The target is the Na+-translocating membrane potential-generating system MpsC domain-containing protein from Bacillota.

Target sequence: MTKSKKKLESELNEAFIKLHRDLIGRGPQEIKTYIVQDMIIARFKGVLTIEEKHLVNHQYGKKLVKQMRQVLREMYSQDFEKIVEQYTNCTVLSSHSDISTRMGERIEVFILDKNLEKLLD

Starting minibinder sequence: ESYDERLSVEQLISAAEKFIPLGRAWLQGEGKEKFNAVANYLVDNDIDDDDEMTKVTMKAFGLNKDEAEQFVHVFVKPIKKKAKKEKEAKEAAQ

Backbone model:
């Protein structure tokens, strides 16, 4: 492995932005990606559409936004995992996701079969 | 010179209530064939225009125009892009 941790985090950021735009129709405002031990943690900021921002102002609407985003995530989770596997040469053992309707922010955590952070040292 | 008007909260709730069970049916395999057929039709005919996708979606899923416009954005465009990538990958492997 000849890539630095920072370079790989940046490459993952760019790939995640492109995939998010392709799947959701717009990119997030910002992504921060971290390689920590055997995990990759990605925070997607500014992910709510205008319509979703209106919905989250209502108790029931907030619930619906979370449900819609869960469905979309489940439809496309393998695409995000493939990006991780392509860039890291690790296998994704599991991935976990949630969205904060308060912050308009999504977090993704990918659990890898190797301690990638140590490999990049 | 038309402006995109925001749907009322009630309209957005109604659309979401229709989208969620359709997406869940897709995940469980019950609606997958119809979604894939629609996606493949759009890809095979190079239909990229939102209005044209909306018309196809209205017919395929029995939705009115407002519902279909939202359904296109949330579900149809992503599945079309996925189908296009799969078609391109198959052609590159030949």
């Amino acid at each position: 492995m000849t890539k630095s941790k920072k370079k790989l985090e940046s490459e993952l950021n760019e790939a995640f932005i492109k995939l998010h735009r392709d799947l959701i129709g717009r990119g997030p405002q910002e992504i921060k990606t971290y390689i920590v031990q055997d995990m990759i943690i990605a925070r997607f900021k500014g992910v709510l559409t205008i319509e979703e921002k209106h919905l989250v102002n209502h108790q029931y609407g907030k619930k619906l936004v979370k449900q819609m985003r869960q469905v979309l995530r489940e439809m496309y989770s393998q695409d995000f995992e493939k990006i991780v596997e392509q860039y890291t040469n690790c296998t994704v053992l599991s991935s976990h996701s949630d969205i904060s309707t308060r912050m308009g922010e999504r977090i993704e955590v990918f659990i890898l079969d190797k301690n990638l952070e140590k490999l990049l040292d | 010179e038309s402006y995109d008007e925001r749907l009322s909260v009630e309209q957005l709730i109604s659309a979401a209530e229709k989208f969620i069970p359709l997406g869940r049916a897709w995940l469980q395999g019950e609606g997958k064939e119809k979604f894939n057929a629609v996606a493949n039709y759009l890809v095979d005919n190079d239909i990229d225009d939102d209005d044209e996708m909306t018309k196809v979606t209205m017919k395929a899923f029995g939705l009115n125009k407002d519902e279909a416009e939202q359904f296109v954005h949330v579900f149809v465009k992503p599945i079309k892009k996925k189908a296009k990538k799969e078609k391109e990958a198959k052609e590159a492997a030949q």

All structures and binding effects described here are computational predictions, not measurements.

The first variant carries Arg6Glu in the binder's N-terminal loop, where arginine has no stable contact with the target. Predicted affinity is lower than that of the starting design, which remains the current lead. The variant cannot be placed reliably on the target, so contacts do not explain the effect of this charge reversal.

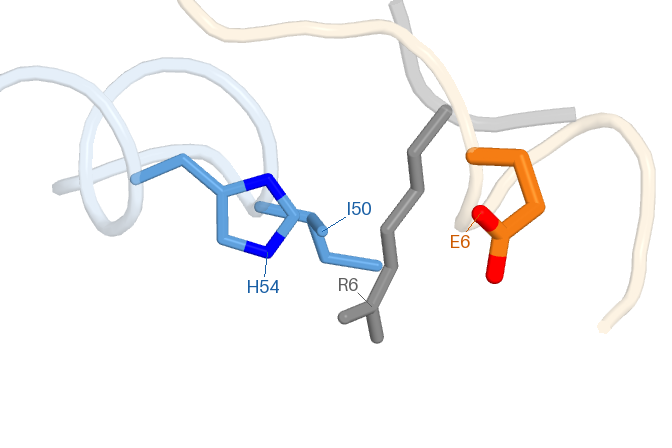
Arg6Glu near target Ile50 and His54, with the old side chain in gray, the new one in orange and target residues in blue. The close-ups each come from a single predicted structure, whose polar contacts are dashed; the text follows the consensus of the predictions, so the two can differ.

Phe19Ile changes a residue in binder helix 1 that only grazes target Met68. The variant is predicted to bind far more tightly and becomes the current lead. Ile19 also grazes Met68, but elsewhere binder Tyr3 gains a hydrogen bond and packing with target Glu51, and binder Asp4 meets target Ile50. The benefit may be indirect, with the smaller side chain letting the N-terminal loop settle against the target.

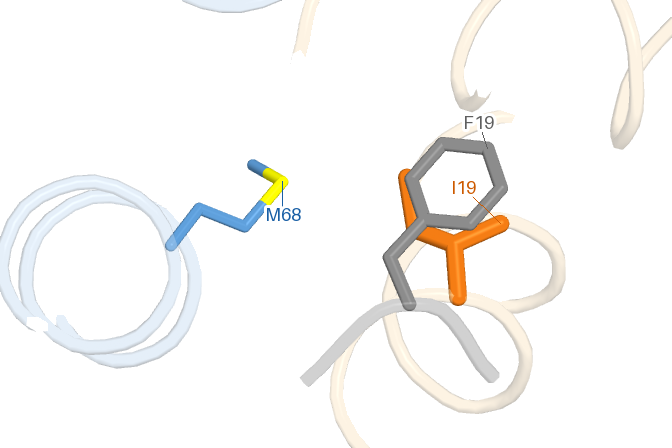
Phe19Ile beside target Met68.

Trp26His replaces a helix 1 tryptophan that rests against target Met75. With this mutation, the modelled interaction is weaker than that of the current lead. Histidine still reaches Met75, but its smaller, more polar ring probably covers the methionine less well.

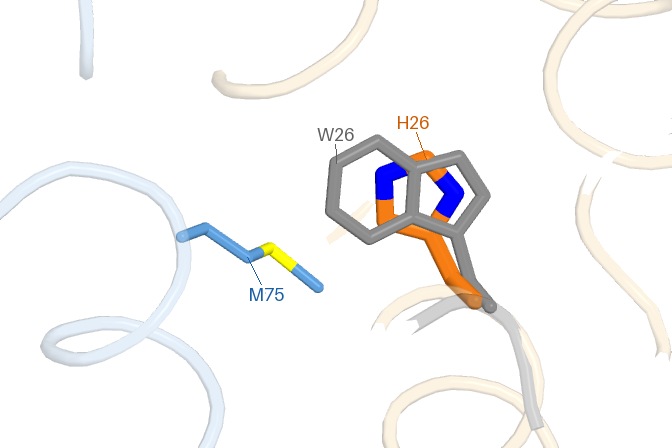
Trp26His beside target Met75.

Lys81Arg alters a lysine in binder helix 4 that contacts target Asp22 and Leu23 and hydrogen-bonds to the Asp22 backbone. The variant is expected to keep about the same affinity and is not retained. Arginine extends to target Ile24 and Gly25 and bonds to the Ile24 backbone instead, while binder Lys85 forms a salt bridge with Asp22. These gains may be offset by the loss of hydrogen bonds from the binder's N-terminal loop to target Glu51 and His54.

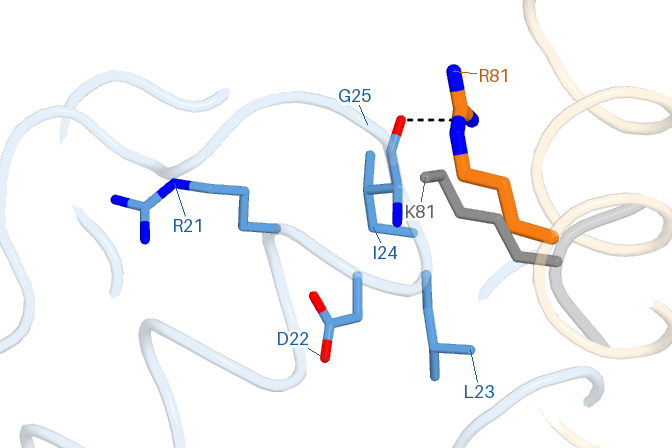
Lys81Arg with target Arg21, Asp22, Leu23, Ile24 and Gly25.

Leu7Gln replaces a loop leucine lying against target Ile50, Glu51 and His54. The mutation is predicted to be affinity-reducing. Glutamine makes no lasting contact, and binder Tyr3 and Asp4 lose their contacts with Glu51 and Ile50, respectively. Leucine appears to serve as a hydrophobic anchor for the surrounding loop.

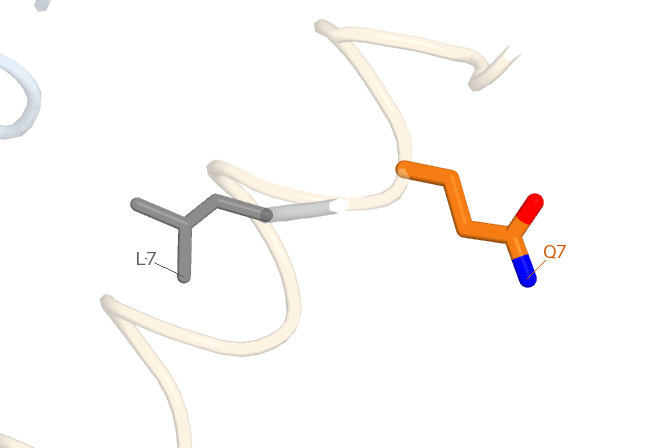
Leu7Gln, with the old binder overlaid on the new pose and no target residue near enough to draw.

Trp26Val returns to the tryptophan that covers target Met75. Computed affinity is lower than for the current lead. Valine keeps the Met75 contact, and binder Lys85 gains a salt bridge to target Asp22. Since both histidine and valine fall short, the position seems to need the broad surface of tryptophan, beyond simply a ring or a nonpolar group.

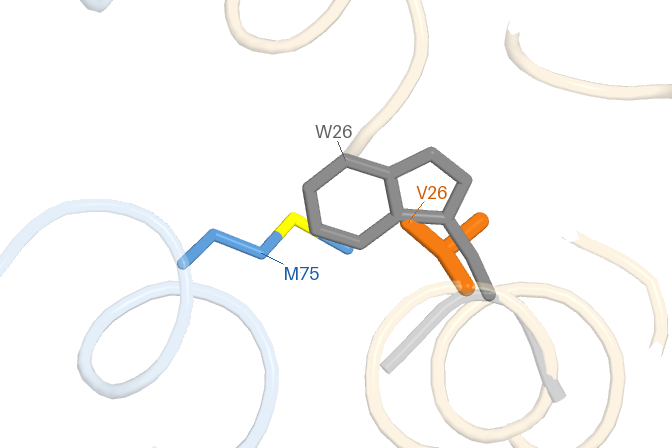
Trp26Val beside target Met75.

Leu12Trp changes a helix 1 leucine seated among target Glu51, His54 and Leu55. The variant is predicted to bind more weakly than the current lead. Tryptophan keeps Glu51 and His54 but loses Leu55, and binder Leu7, Ala16 and Trp26 lose contact with target His54, Met68 and Met75, respectively. Although other contacts appear, the bulky ring probably shifts helix 1 out of its close fit.

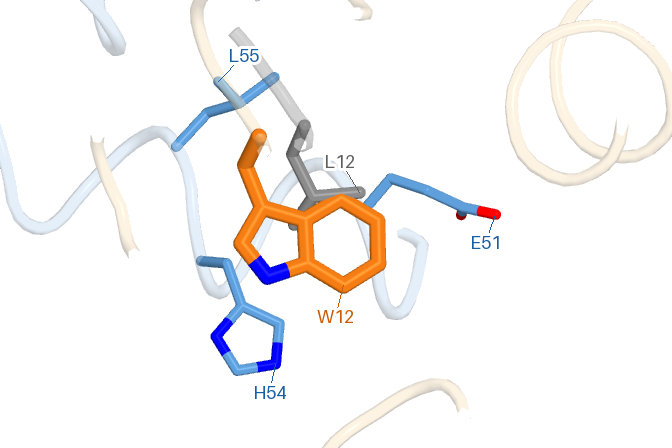
Leu12Trp with target Glu51, His54 and Leu55.

Leu27Asn replaces a helix 1 leucine touching target Val71, Glu74 and Met75. The modelled interaction roughly matches that of the current lead, which is kept. Asparagine stays against Met75 and hydrogen-bonds to Glu74 and the Val71 backbone, plausibly making up for the lost hydrophobic packing.

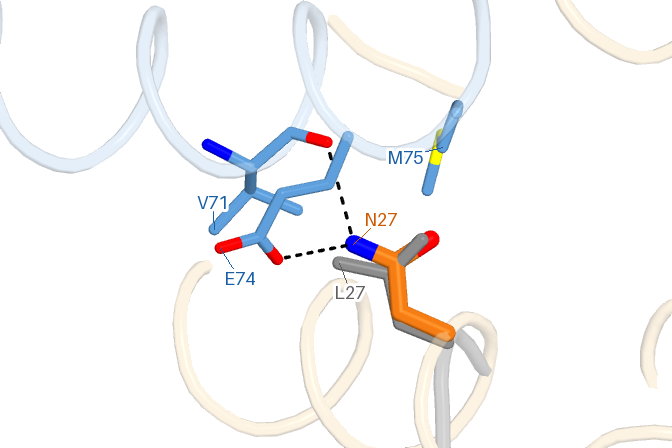
Leu27Asn with target Val71, Glu74 and Met75.

Lys77Val alters a helix 4 lysine with no persistent target contact. Affinity is expected to stay about the same, and the mutation is not carried forward. Valine only brushes target Leu23, Ile24 and Gly25, probably burying too little surface to matter.

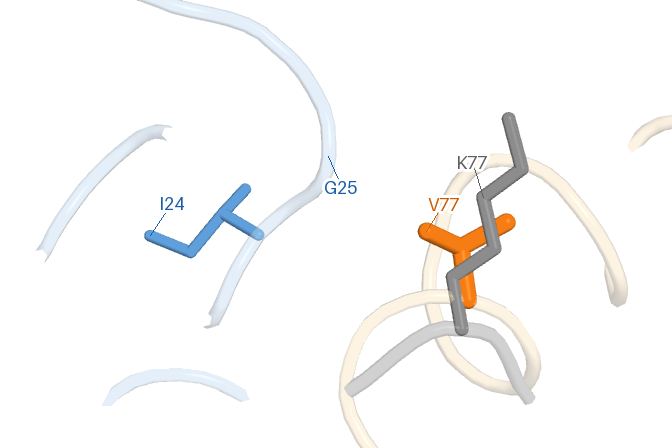
Lys77Val near target Ile24 and Gly25.

Gln70Leu replaces a helix 4 glutamine in marginal contact with target Glu51, Leu55 and Met68. The mutation is predicted to be affinity-enhancing and joins Phe19Ile in the current lead. Leucine sits firmly against Glu51 and Met68. A nonpolar side chain likely suits the methionine and the aliphatic part of the glutamate, and avoids the cost of stripping water from an amide.

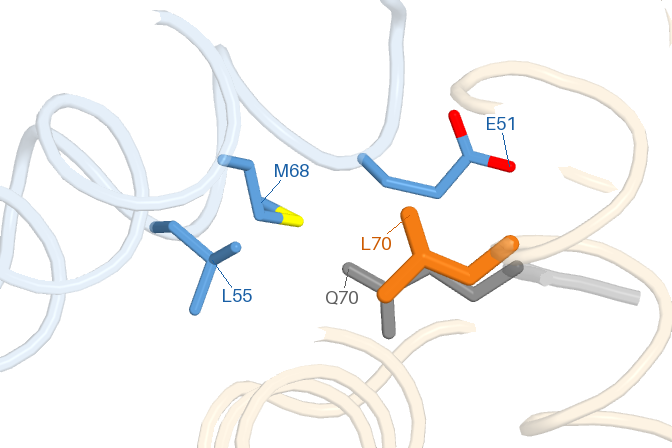
Gln70Leu with target Glu51, Leu55 and Met68.

Glu17Leu changes a helix 1 glutamate that hydrogen-bonds to target Tyr60 and lies against both Tyr60 and Leu64. Predicted affinity is similar, so the current lead stands. Leucine gives up the hydrogen bond but touches both residues, suggesting that nonpolar contact can substitute for it.

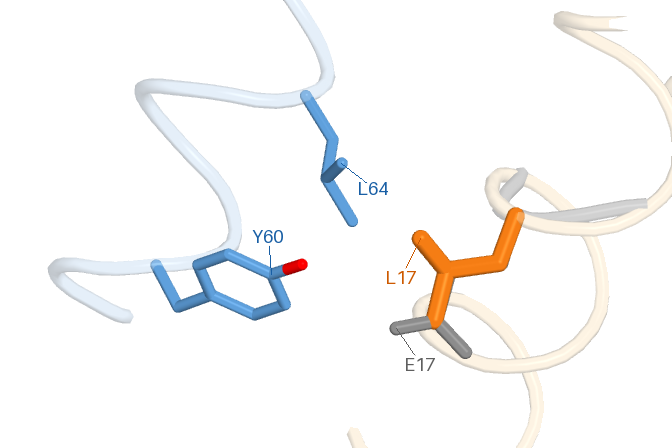
Glu17Leu with target Tyr60 and Leu64.

His73Tyr replaces a helix 4 histidine that rests on target Glu51 and hydrogen-bonds to it. The variant is predicted to bind far more weakly than the current lead. Tyrosine contacts target Thr49 instead, and both interactions with Glu51 disappear. The longer side chain probably cannot place its hydrogen-bond donor where histidine does.

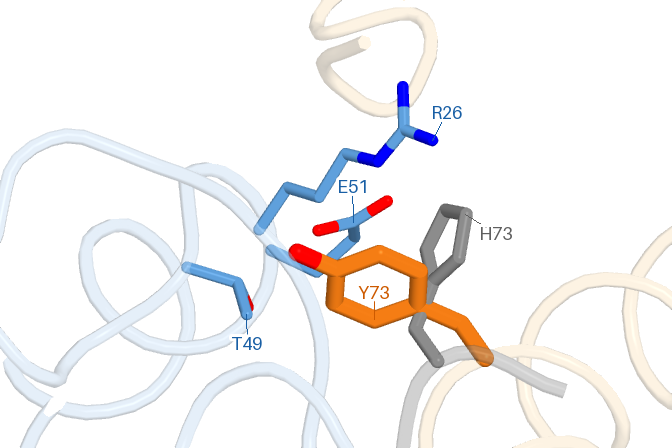
His73Tyr with target Arg26, Thr49 and Glu51.

Ala16Ser adds a hydroxyl to a helix 1 alanine nestled against target Leu64 and Met68. The computed interaction is much weaker than that of the current lead. Serine keeps both neighbors, but binder Ile19, Trp26 and His73 lose packing with target Met68, Met75 and Glu51, respectively. Burying a polar group in this hydrophobic patch is likely costly and seems to disturb the wider fit.

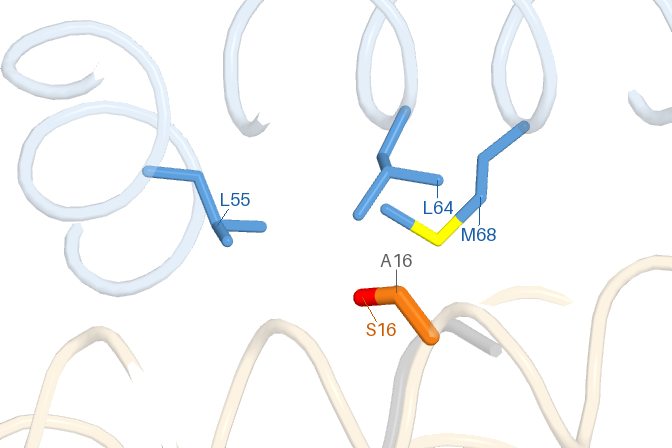
Ala16Ser with target Leu55, Leu64 and Met68.

Glu69Phe changes a helix 4 glutamate that only skims target Glu51. The variant is expected to lose a great deal of affinity. Phenylalanine comes into no firmer contact, while binder His73 loses its hydrogen bond and packing with Glu51. The ring may displace this histidine, one helical turn away, which would agree with the effect of His73Tyr.

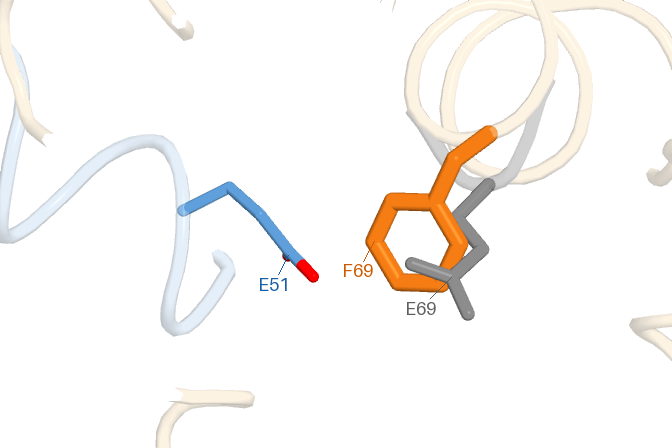
Glu69Phe near target Glu51.

Ile13His replaces a helix 1 isoleucine in contact with target His58, Tyr60 and Leu64. The mutation is predicted to be strongly affinity-reducing. Histidine retains Tyr60 and Leu64 but loses His58, and binder Leu12 and Glu17 part from target His54 and Leu64, respectively. A flat, polar ring apparently fills this site less well than a branched aliphatic chain.

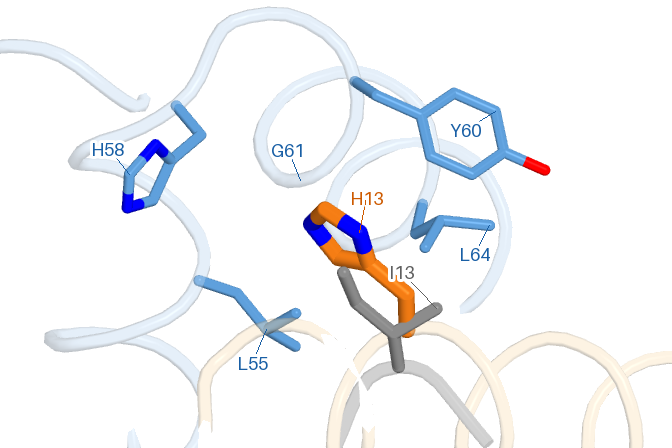
Ile13His with target Leu55, His58, Tyr60, Gly61 and Leu64.

Phe75Tyr adds a hydroxyl to a helix 4 ring surrounded by target Met68, Val71, Leu72 and Met75. Computed affinity is far lower than for the current lead. Tyrosine hydrogen-bonds to the Met68 backbone and still touches Met68 and Val71, but loses Leu72 and Met75. Accommodating the hydroxyl probably moves the ring from its hydrophobic seat, at a cost the new bond does not repay.

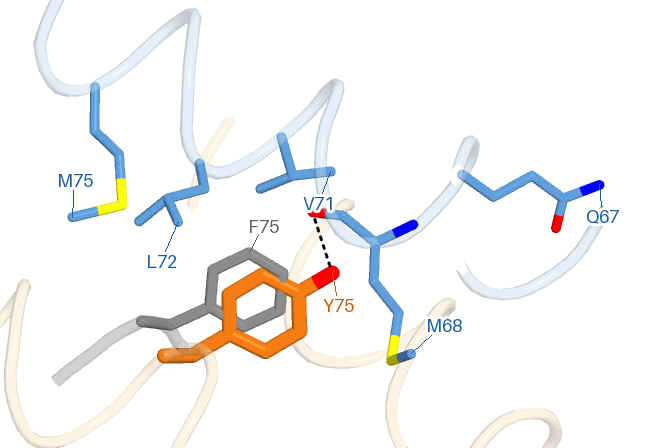
Phe75Tyr with target Gln67, Met68, Val71, Leu72 and Met75.

Arg24Gln changes a helix 1 arginine that lightly touches target Gln67 and Val71. The variant is predicted to bind more weakly than the current lead. Glutamine keeps only a glancing contact with Val71. Lost reach or charge may contribute, but such faint contacts offer no clear explanation.

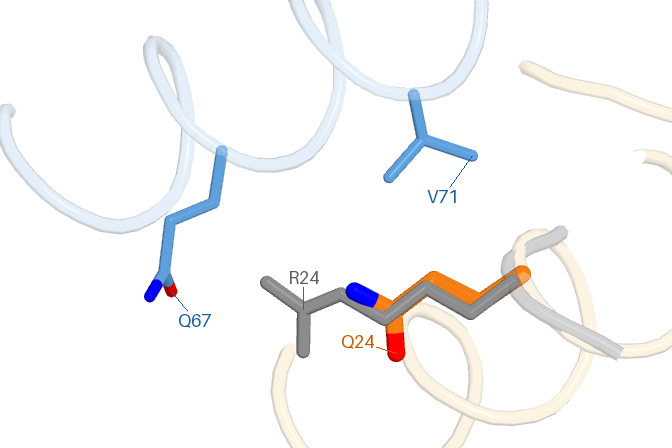
Arg24Gln near target Gln67 and Val71.

Lys81Phe revisits the helix 4 lysine, which in the current lead lies against target Leu23. The modelled interaction is stronger, and this variant becomes the current lead. Phenylalanine spans target Leu19, Asp22 and Leu23. Because arginine gave no net gain here, the benefit probably comes from covering the two leucines with a nonpolar ring.

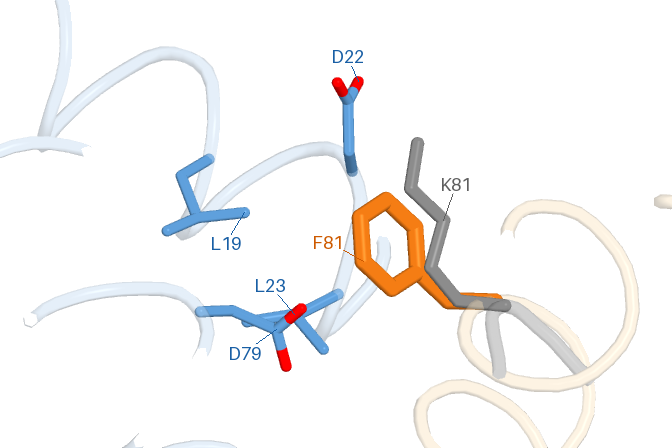
Lys81Phe with target Leu19, Asp22, Leu23 and Asp79.

Glu1Met alters the binder's first residue, which has no sustained target contact. The variant is expected to keep roughly the affinity of the current lead and is not retained. Methionine also makes no lasting contact, consistent with a terminus outside the interface.

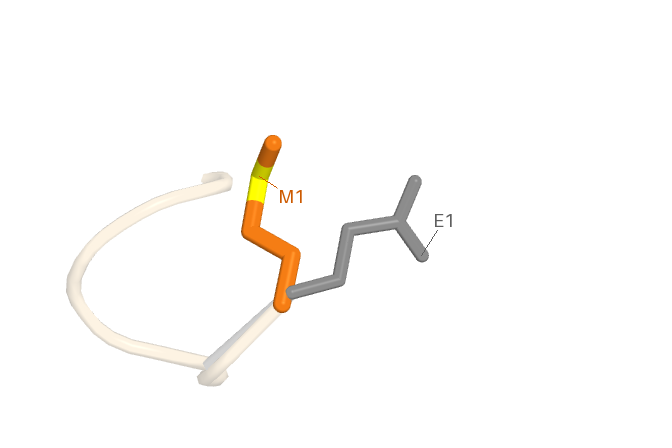
Glu1Met, with no target residue near enough to draw.

The best design overall combines Phe19Ile, Gln70Leu and Lys81Phe. It is predicted to bind far better than the starting design, and its interface is modelled with confidence.

Final sequence: ESYDERLSVEQLISAAEKIIPLGRAWLQGEGKEKFNAVANYLVDNDIDDDDEMTKVTMKAFGLNKDEAELFVHVFVKPIKFKAKKEKEAKEAAQ

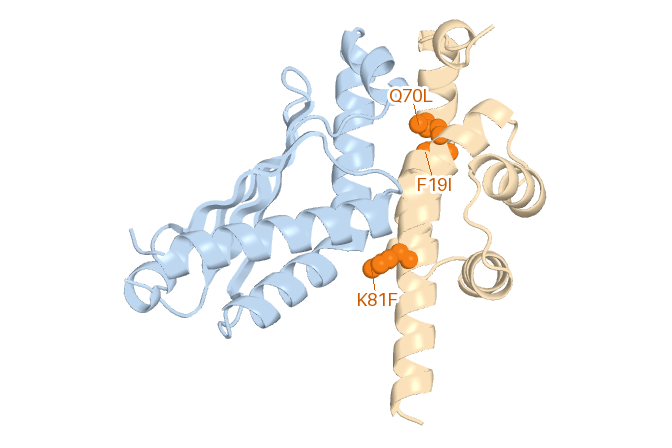
The whole final complex, with the target in pale blue, the binder in pale orange and side chains that differ from the start as orange spheres.

The predictions favor a binder that lays closely fitted nonpolar side chains along target Leu64, Met68, Val71, Leu72 and Met75. On binder helix 1, this means isoleucine at 13, a small alanine at 16, isoleucine rather than phenylalanine at 19 and a broad tryptophan at 26, with Leu12 covering nearby target Leu55. On helix 4, it means leucine at 70 and phenylalanine at 75, with another phenylalanine at 81 reaching target Leu19 and Leu23. The main polar anchor appears to be target Glu51, which hydrogen-bonds to binder His73 and Tyr3, while binder Leu7 seems to hold the N-terminal loop in place.

Binder positions 1, 17, 27 and 77 tolerate the substitutions tried, whereas Arg6 and Arg24 are preferred despite making little or no contact. The predictions disfavor polar groups at binder positions 7, 13, 16 and 75, a smaller residue at 26, a bulky ring at 12, and changes at 69 or 73 that break the hydrogen bond to target Glu51.